The binder covered a mostly helical patch of the bacterial tRNA threonylcarbamoyladenosine biosynthesis protein TsaE, where aliphatic side chains and small residues lie among aspartates and glutamates. The starting design, a 67-residue minibinder, faced this surface with its second and third helices. All structures and binding outcomes here were predicted by computer, and none was measured.

Target sequence: MKKTYTYRLEELDSLAERVISQLQEGVVILKGDLAAGKTTLVKNIAKKLGWSEDVTSPTFSLQQCYGEKLFHYDIYNHGLDHFVSLGMLEELEKPGLHFIEWGSDELVDILVSAGIETVTIEIEKISDDAREYTICTH

Starting binder: QNLSKEERRRLIKKKLDILYNNPDKMTIIEFGKDFMLVKYLARGLPDYSKDLKKIFKLYKEEAKKRQ

The two are predicted to dock like this:
């Protein structure tokens, strides 16, 4: 189901709690324009789950791991074709939470067809300090 | 899905036929999707173990050719 929420950047701890309550294992697809706050949301969720170190988008490295159960991907530069050709679909089956920046509806279709629990979060900038988050559980 | 074992086996057979006969006519995304679907449908059906290994090998070979 799809629901839309407005959060201020100072309230991201609360948003992180909401996302975690909806998905403990599986894939979180993050959509939004450049600087919409995709990586910032990943950072806040990882912090809520006990990760206290740096979180940066793996724009050129394809995958970042935060401990053994948190995985972070950015497919903007290389695209879905490259992601699949490197065998990364299999990585998404590992236990834990997988955050994918710039994922597509095509990737969502693959994951849902494969029985992988998937949530999509679309982020729209409303103002300098507020975002609208549309959360879809598939 | 709430497909019966018989329905799952039928779909697996259909997808395996496609994957075995025309791998070079599929995009790597299409191949990956069908591979992942077959793996999902085969959960709890142990007689597809050899097929899963074979299509995984084909998938990796096709991915390598297209890099």
């Amino acid at each position: 189901m799809k629901k839309t929420y407005t959060y201020r950047l100072e309230e991201l701890d609360s948003l992180a709690e909401r996302v975690i309550s909806q998905l403990q294992e599986g894939v979180v697809i993050l959509k939004g324009d450049l600087a919409a706050g995709k990586t910032t949301l990943v950072k806040n969720i990882a912090k809520k789950l006990g990760w206290s170190e740096d979180v940066t988008s793996p724009t050129f490295s394809l995958q970042q791991c935060y401990g053994e159960k948190l995985f972070h991907y950015d497919i903007y530069n290389h695209g879905l074709d490259h992601f699949v050709s490197l065998g990364m679909l299999e990585e998404l089956e590992k236990p834990g939470l997988h955050f994918i920046e710039w994922g597509s509806d095509e990737l969502v279709d693959i994951l849902v067809s494969a029985g992988i629990e998937t949530v999509t979060i679309e982020i729209e900038k409303i103002s300098d300090d507020a975002r609208e988050y549309t959360i879809c559980t598939h | 899905q709430n497909l019966s074992k018989e329905e799952r086996r039928r779909l697996i057979k259909k997808k395996l036929d496609i994957l075995y006969n025309n791998p070079d006519k599929m995009t790597i995304i299409e191949f990956g999707k069908d591979f992942m679907l077959v793996k999902y449908l085969a959960r709890g059906l142990p007689d597809y173990s050899k097929d899963l290994k074979k299509i995984f090998k084909l998938y990796k070979e096709e991915a390598k050719k297209r890099q």

Each candidate was made from, and compared with, the baseline, meaning the best design up to that point. All mutations were in the binder; residues numbered 80 or above belong to the target.

## Candidate 1: Y40Q

Tyr40, on the second helix, rested against target Ala114 and Gly115. With glutamine there, the design underperformed the baseline in silico and had no reliable predicted pose. These small target residues may be better covered by a flat ring than by a flexible amide.

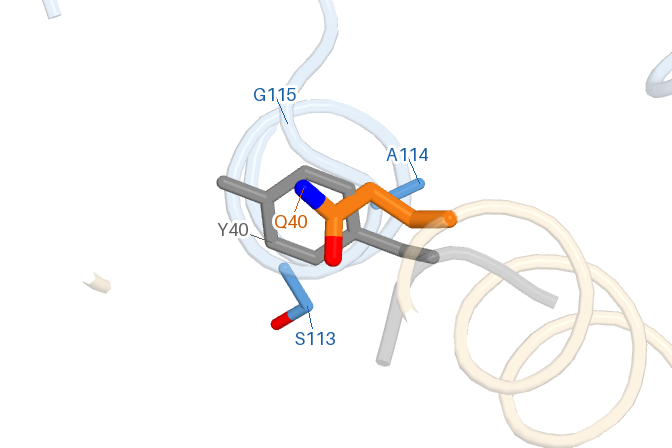
Y40Q beside target Ser113, Ala114 and Gly115, with the old side chain gray, the new one orange and target residues blue. These views use one predicted model apiece and draw its polar contacts as dashes; a bond that most other predictions lack is treated as absent in the text.

## Candidate 2: F35N

Asparagine replaced Phe35, which lay against target Glu90. The candidate underperformed by a wide margin in silico and could not be placed with confidence. Although Glu90 is charged, its methylene groups offer a packing surface that a short polar residue probably covered poorly.

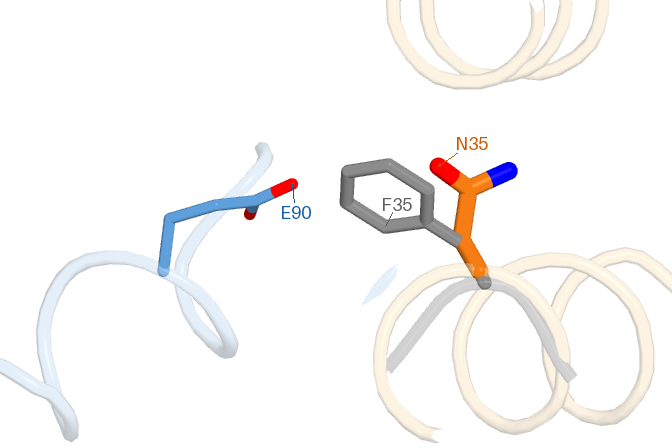
F35N near target Glu90, with the variant laid onto the baseline pose.

## Candidate 3: R43N

Arg43, in a binder loop, only grazed target Glu93. Changing it to asparagine gave a design that underperformed in silico, with an uncertain binding mode. Attraction between opposite charges may have mattered even without close contact.

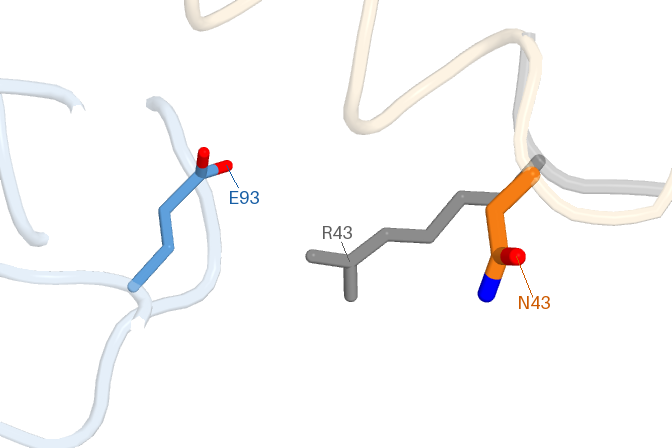
R43N shown with target Glu93.

## Candidate 4: M36A/Y40A

Met36 touched target Leu89, Glu93 and Ala114, while Tyr40 covered Ala114 and Gly115. With both cut back to alanine, the design heavily underperformed in silico, and no dependable pose emerged. Lost nonpolar surface was the likely cause, though the two mutations were not separated.

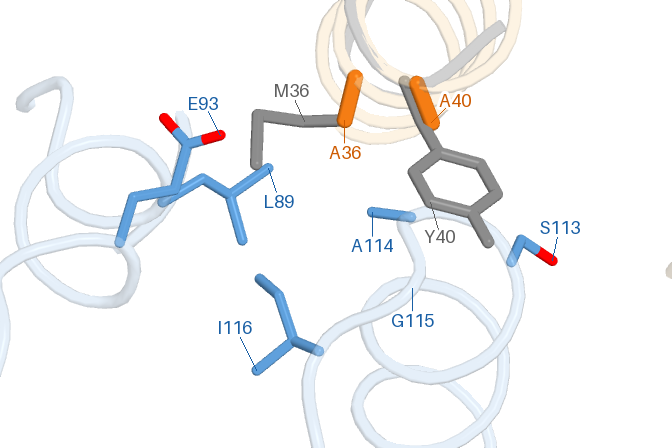
M36A/Y40A laid onto the baseline pose, near target Leu89, Glu93, Ala114 and Gly115.

## Candidate 5: Y40F

This mutation removed the hydroxyl from Tyr40, the ring over target Ala114 and Gly115. In silico it was about level with the baseline, which stayed in place. Phe40 kept the same contacts, suggesting, alongside Y40Q, that the ring mattered more than the polar tip.

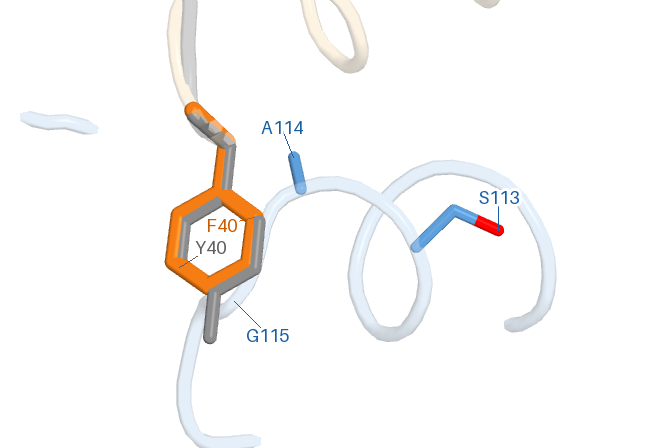
Y40F beside target Ser113, Ala114 and Gly115.

## Candidate 6: K39H/Y59I

Lys39 formed a salt bridge with target Glu93, and Tyr59, on the third helix, leaned on target Val84 and hydrogen-bonded to its backbone. The double mutant underperformed badly in silico, leaving its contacts unresolved. Histidine is mostly neutral and isoleucine has no hydroxyl, so either change could have been responsible.

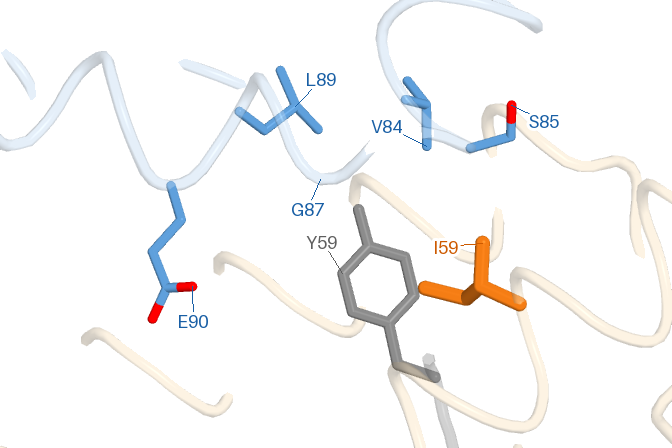
Y59I, one of the two mutations, with target Val84, Ser85 and nearby residues.

## Candidate 7: F35L/A63M

Leucine replaced Phe35 next to target Glu90, and methionine replaced Ala63 next to target Ser85. Together they underperformed sharply in silico and yielded no trustworthy pose. Loss of the ring would fit the F35N result, but the methionine could also have contributed.

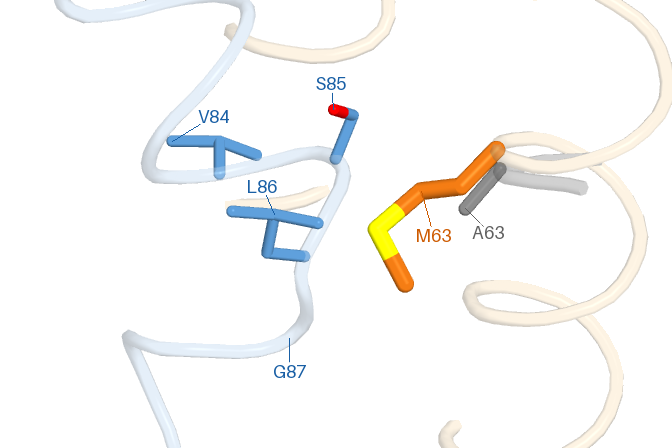
The A63M mutation beside target Val84 through Gly87.

## Candidate 8: A63F

Ala63, in contact with target Ser85, became phenylalanine. The result roughly matched the baseline in silico and was not carried forward. Phe63 found no stable target contact. Lys39 gained a salt bridge to Glu90 and Ile28 reached Val84, while Ile29 lost Glu106, Met36 lost Ala114 and Phe56 lost Glu90. These shifts may have cancelled out.

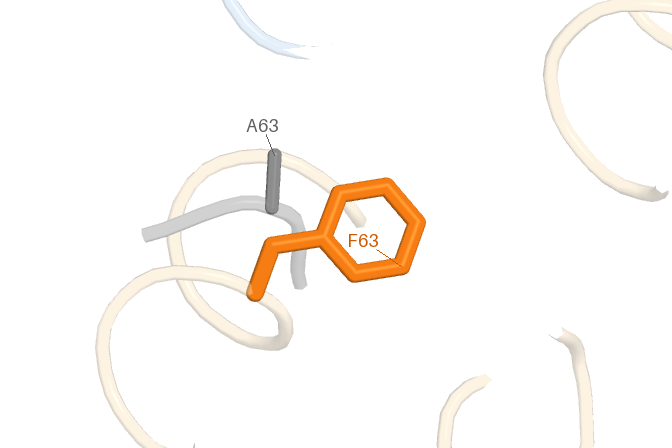
A63F with the old binder laid onto the new pose and no target residue close enough to draw.

## Candidate 9: I28F/K33R

Ile28 sat against target Asp81 and Ser85, and Lys33 against target Ile110. Enlarging both produced a design that greatly underperformed in silico and lacked a reliable pose. Since the charge was preserved, shape at one or both sites was the more plausible problem.

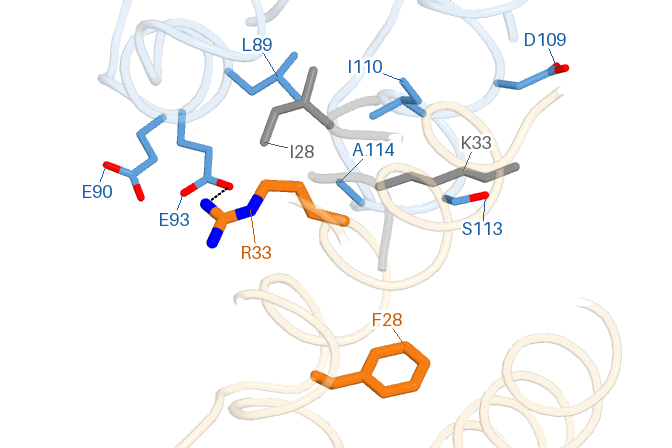
I28F/K33R with target residues including Leu89, Glu90, Asp109 and Ile110.

## Candidate 10: I28N/Y59N

Asparagines replaced Ile28, beside target Asp81 and Ser85, and Tyr59, the hydrogen-bond partner of target Val84. This candidate underperformed in silico, and its placement was uncertain. Asparagine can hydrogen-bond, but it probably lacked the reach of tyrosine, the nonpolar surface of isoleucine, or both.

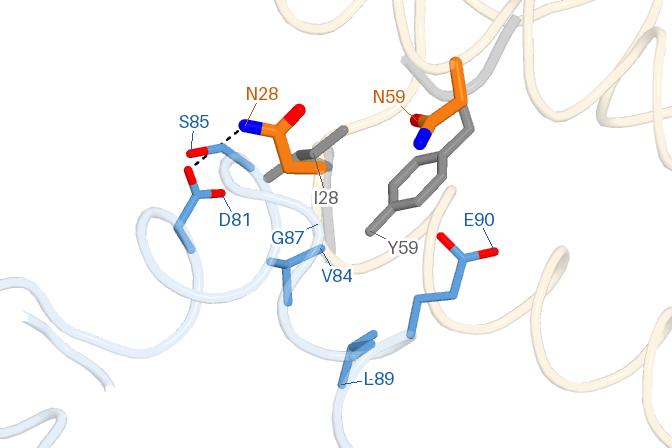
I28N/Y59N with target residues including Asp81, Val84 and Ser85.

## Candidate 11: L37V

Leu37, on the second helix, made only marginal contact with target Ser113. The valine version outperformed the baseline in silico and took its place. Val37 settled against Ser113, suggesting that a shorter branched side chain fitted this edge of the site more closely.

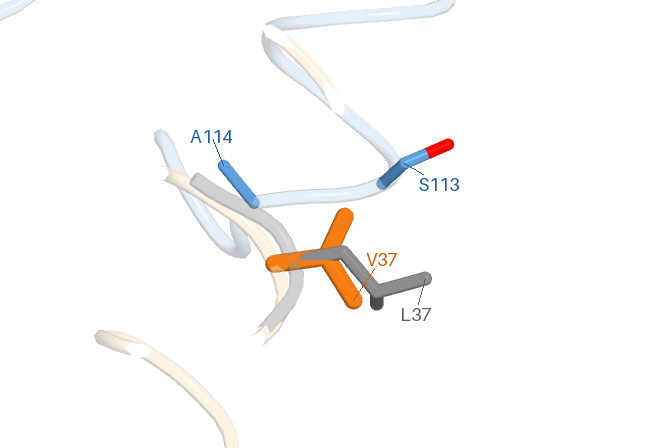
L37V beside target Ser113 and Ala114.

## Candidate 12: F35T/F56H

Phe35 and Phe56 both lay against target Glu90. With threonine and histidine in their places, the design underperformed the new baseline severely in silico, with no clear binding mode. The result echoed earlier losses of Phe35, although the role of His56 was not isolated.

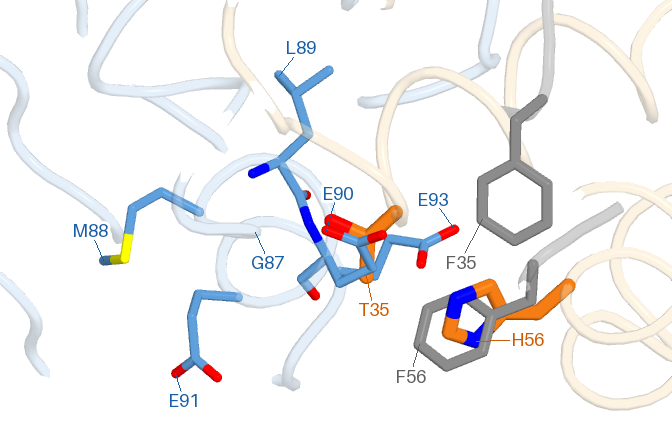
F35T/F56H laid onto the baseline pose, around target Leu89, Glu90 and Glu91.

## Candidate 13: F35E/Q67M

Glutamate replaced Phe35 beside target Glu90, and methionine replaced the terminal Gln67, which hydrogen-bonded to the backbone of target Ser85. In silico the pair underperformed by a large margin and gave no dependable pose. Repulsion from Glu90 was a likely contributor, possibly compounded by losing the ring and the hydrogen bond.

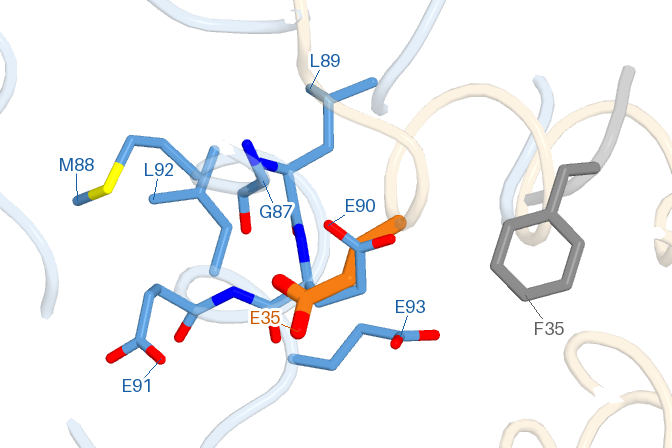
The F35E mutation laid onto the baseline pose, near target Glu90, Glu91 and Glu93.

## Candidate 14: A63R

Arginine replaced Ala63, whose methyl group touched target Ser85. The candidate strongly underperformed in silico and could not be positioned reliably. Size alone was an unlikely explanation, since phenylalanine had been tolerated, and the contacts offered no other.

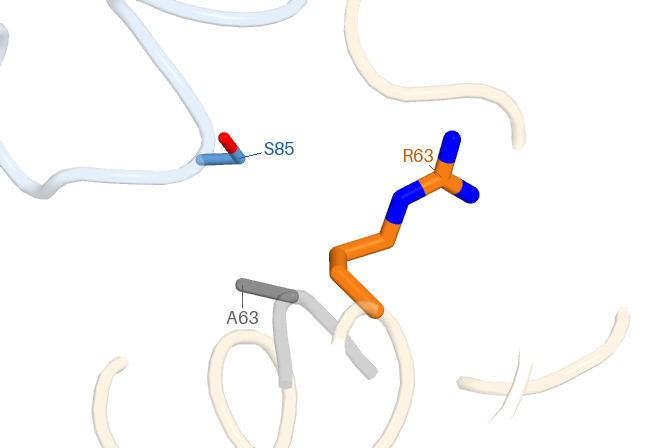
A63R next to target Ser85.

## Candidate 15: F56R/A63R

Arginines replaced both Phe56, against target Glu90, and Ala63, against target Ser85. This combination outperformed in silico and became the baseline, with Val37 retained. Arg56 only brushed Glu90, and Arg63 lay along Ser85 and Gly87. Ile28 lost its contact with Asp81, and Tyr59 its hydrogen bond to Val84.

Only F56R distinguished this design from candidate 14, so it accounted for the reversal. The contacts did not show why, but a positive charge near the target's glutamates may have helped at a distance.

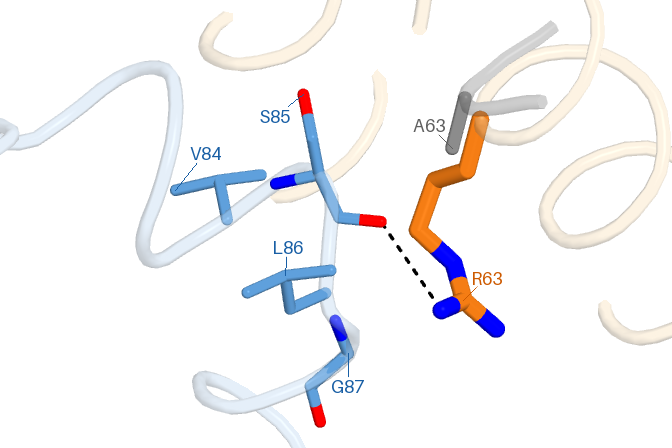
A63R, one of the two mutations, beside target Val84 through Gly87.

## Candidate 16: I29F/Q67T

Ile29 nestled among target Leu80, Asp81, Val84 and Glu106, while Gln67 hydrogen-bonded to the backbone of target Ser85. Mutating both led the design to underperform heavily in silico, without a credible pose. The ring may have crowded its surroundings, or threonine may have been too short to keep the bond.

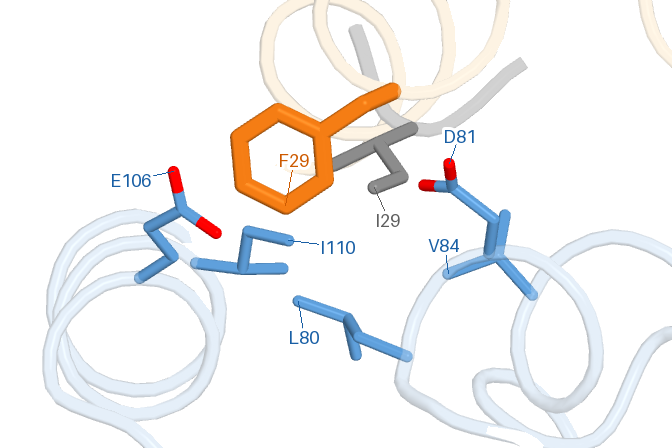
The I29F mutation among target Leu80, Asp81, Val84, Glu106 and Ile110.

## Candidate 17: R63I

Arg63, lying along target Ser85 and Gly87, became isoleucine. Performance in silico was essentially unchanged, and the baseline was kept. Ile63 touched only Ser85. Phe35 and Met36 gained contact with Glu90, and Lys39 with Glu93, while Met36 lost Ala114. A charge at position 63 thus appeared unnecessary.

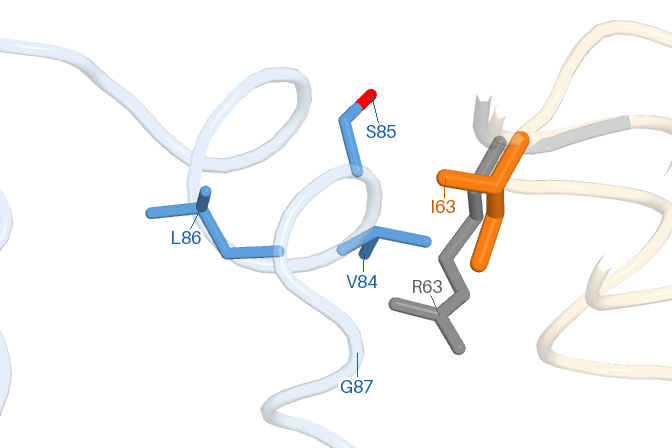
R63I beside target Val84 through Gly87.

## Candidate 18: R56K/R63A

Lysine replaced Arg56, which skimmed target Glu90, and Arg63, on target Ser85 and Gly87, returned to alanine. The candidate outperformed the baseline in silico, and both mutations were carried forward. Lys56 lay against Glu90 and formed a salt bridge with it, while Ala63 touched Ser85.

Phe35 and Met36 also gained contact with Glu90, and Arg43 formed a salt bridge with Glu93. Ile28 lost Val84, Met36 lost Ala114, and Gln67 lost its hydrogen bond to Ser85. Closer engagement of the two glutamates plausibly outweighed these losses, though this comparison alone could not credit either mutation.

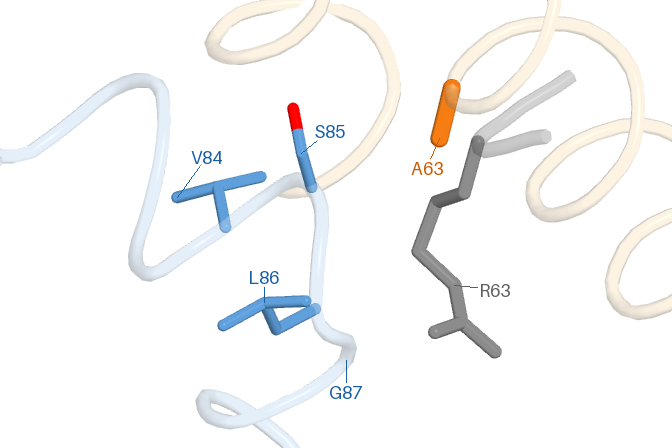
The R63A mutation beside target Val84 through Gly87.

## Candidate 19: A63R

With Lys56 now present, arginine again replaced Ala63 at target Ser85. The design underperformed in silico, so alanine stayed. Arg63 reached Ser85 and Gly87, Ile28 and Ile29 gained Val84, and Met36 regained Ala114. However, Glu90 lost its contacts with Phe35 and Met36 and its salt bridge with Lys39. In this background, alanine seemed to let the binder sit closer to Glu90.

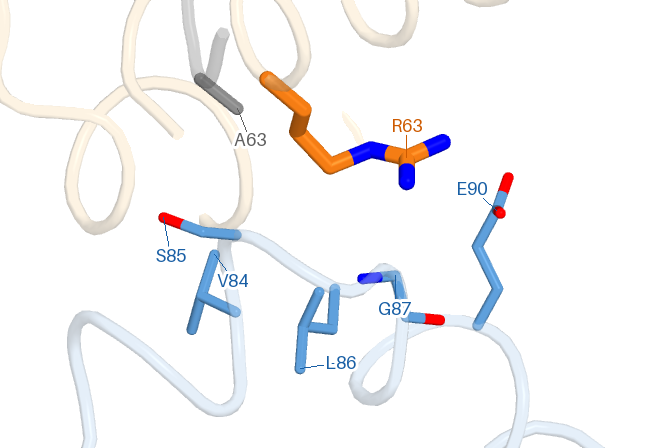
A63R with target Val84 through Gly87, and Glu90.

## The best design and what the target favored

Candidate 18 was the best overall and far outperformed the starting design in silico. Its net mutations were L37V/F56K.

Final binder: QNLSKEERRRLIKKKLDILYNNPDKMTIIEFGKDFMVVKYLARGLPDYSKDLKKIKKLYKEEAKKRQ

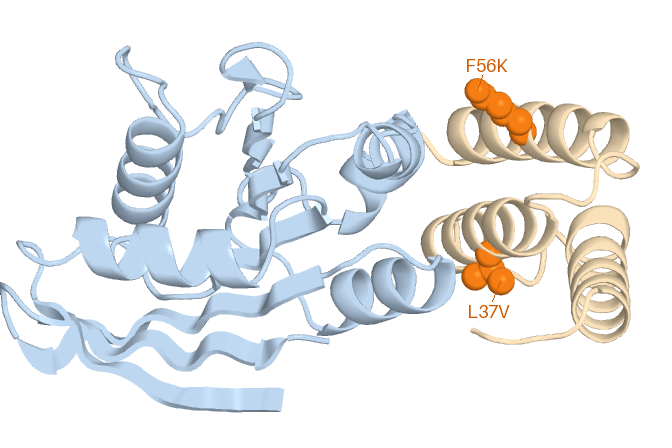
The final complex, with the target pale blue, the binder pale orange and the L37V/F56K side chains as orange spheres.

The predictions favored positive charge around target Glu90 and Glu93, supported by nonpolar packing. In the confidently modelled final interface, binder Lys56 paired with Glu90, Arg43 with Glu93 and Lys39 with both, while Phe35 and Met36 packed alongside. Whether lysine was better than arginine at position 56 remained unsettled.

Along target Ser113 to Gly115, the predictions favored a compact valine at binder position 37 and an aromatic ring, tyrosine or phenylalanine, at 40. Ile28 and Ile29 covered the area around target Asp81, Lys33 met Asp109 and Ile110, and Tyr59 hydrogen-bonded to the Val84 backbone. The case for keeping these four rested only on double mutants.

Alanine was a sound choice at position 63, where larger nonpolar residues were sometimes tolerated but arginine underperformed both times it was introduced alone. The predictions also argued against removing the charge at 43, stripping side-chain bulk from 36 and 40 together, and replacing Phe35, which was followed by a large computed loss in every candidate that changed it.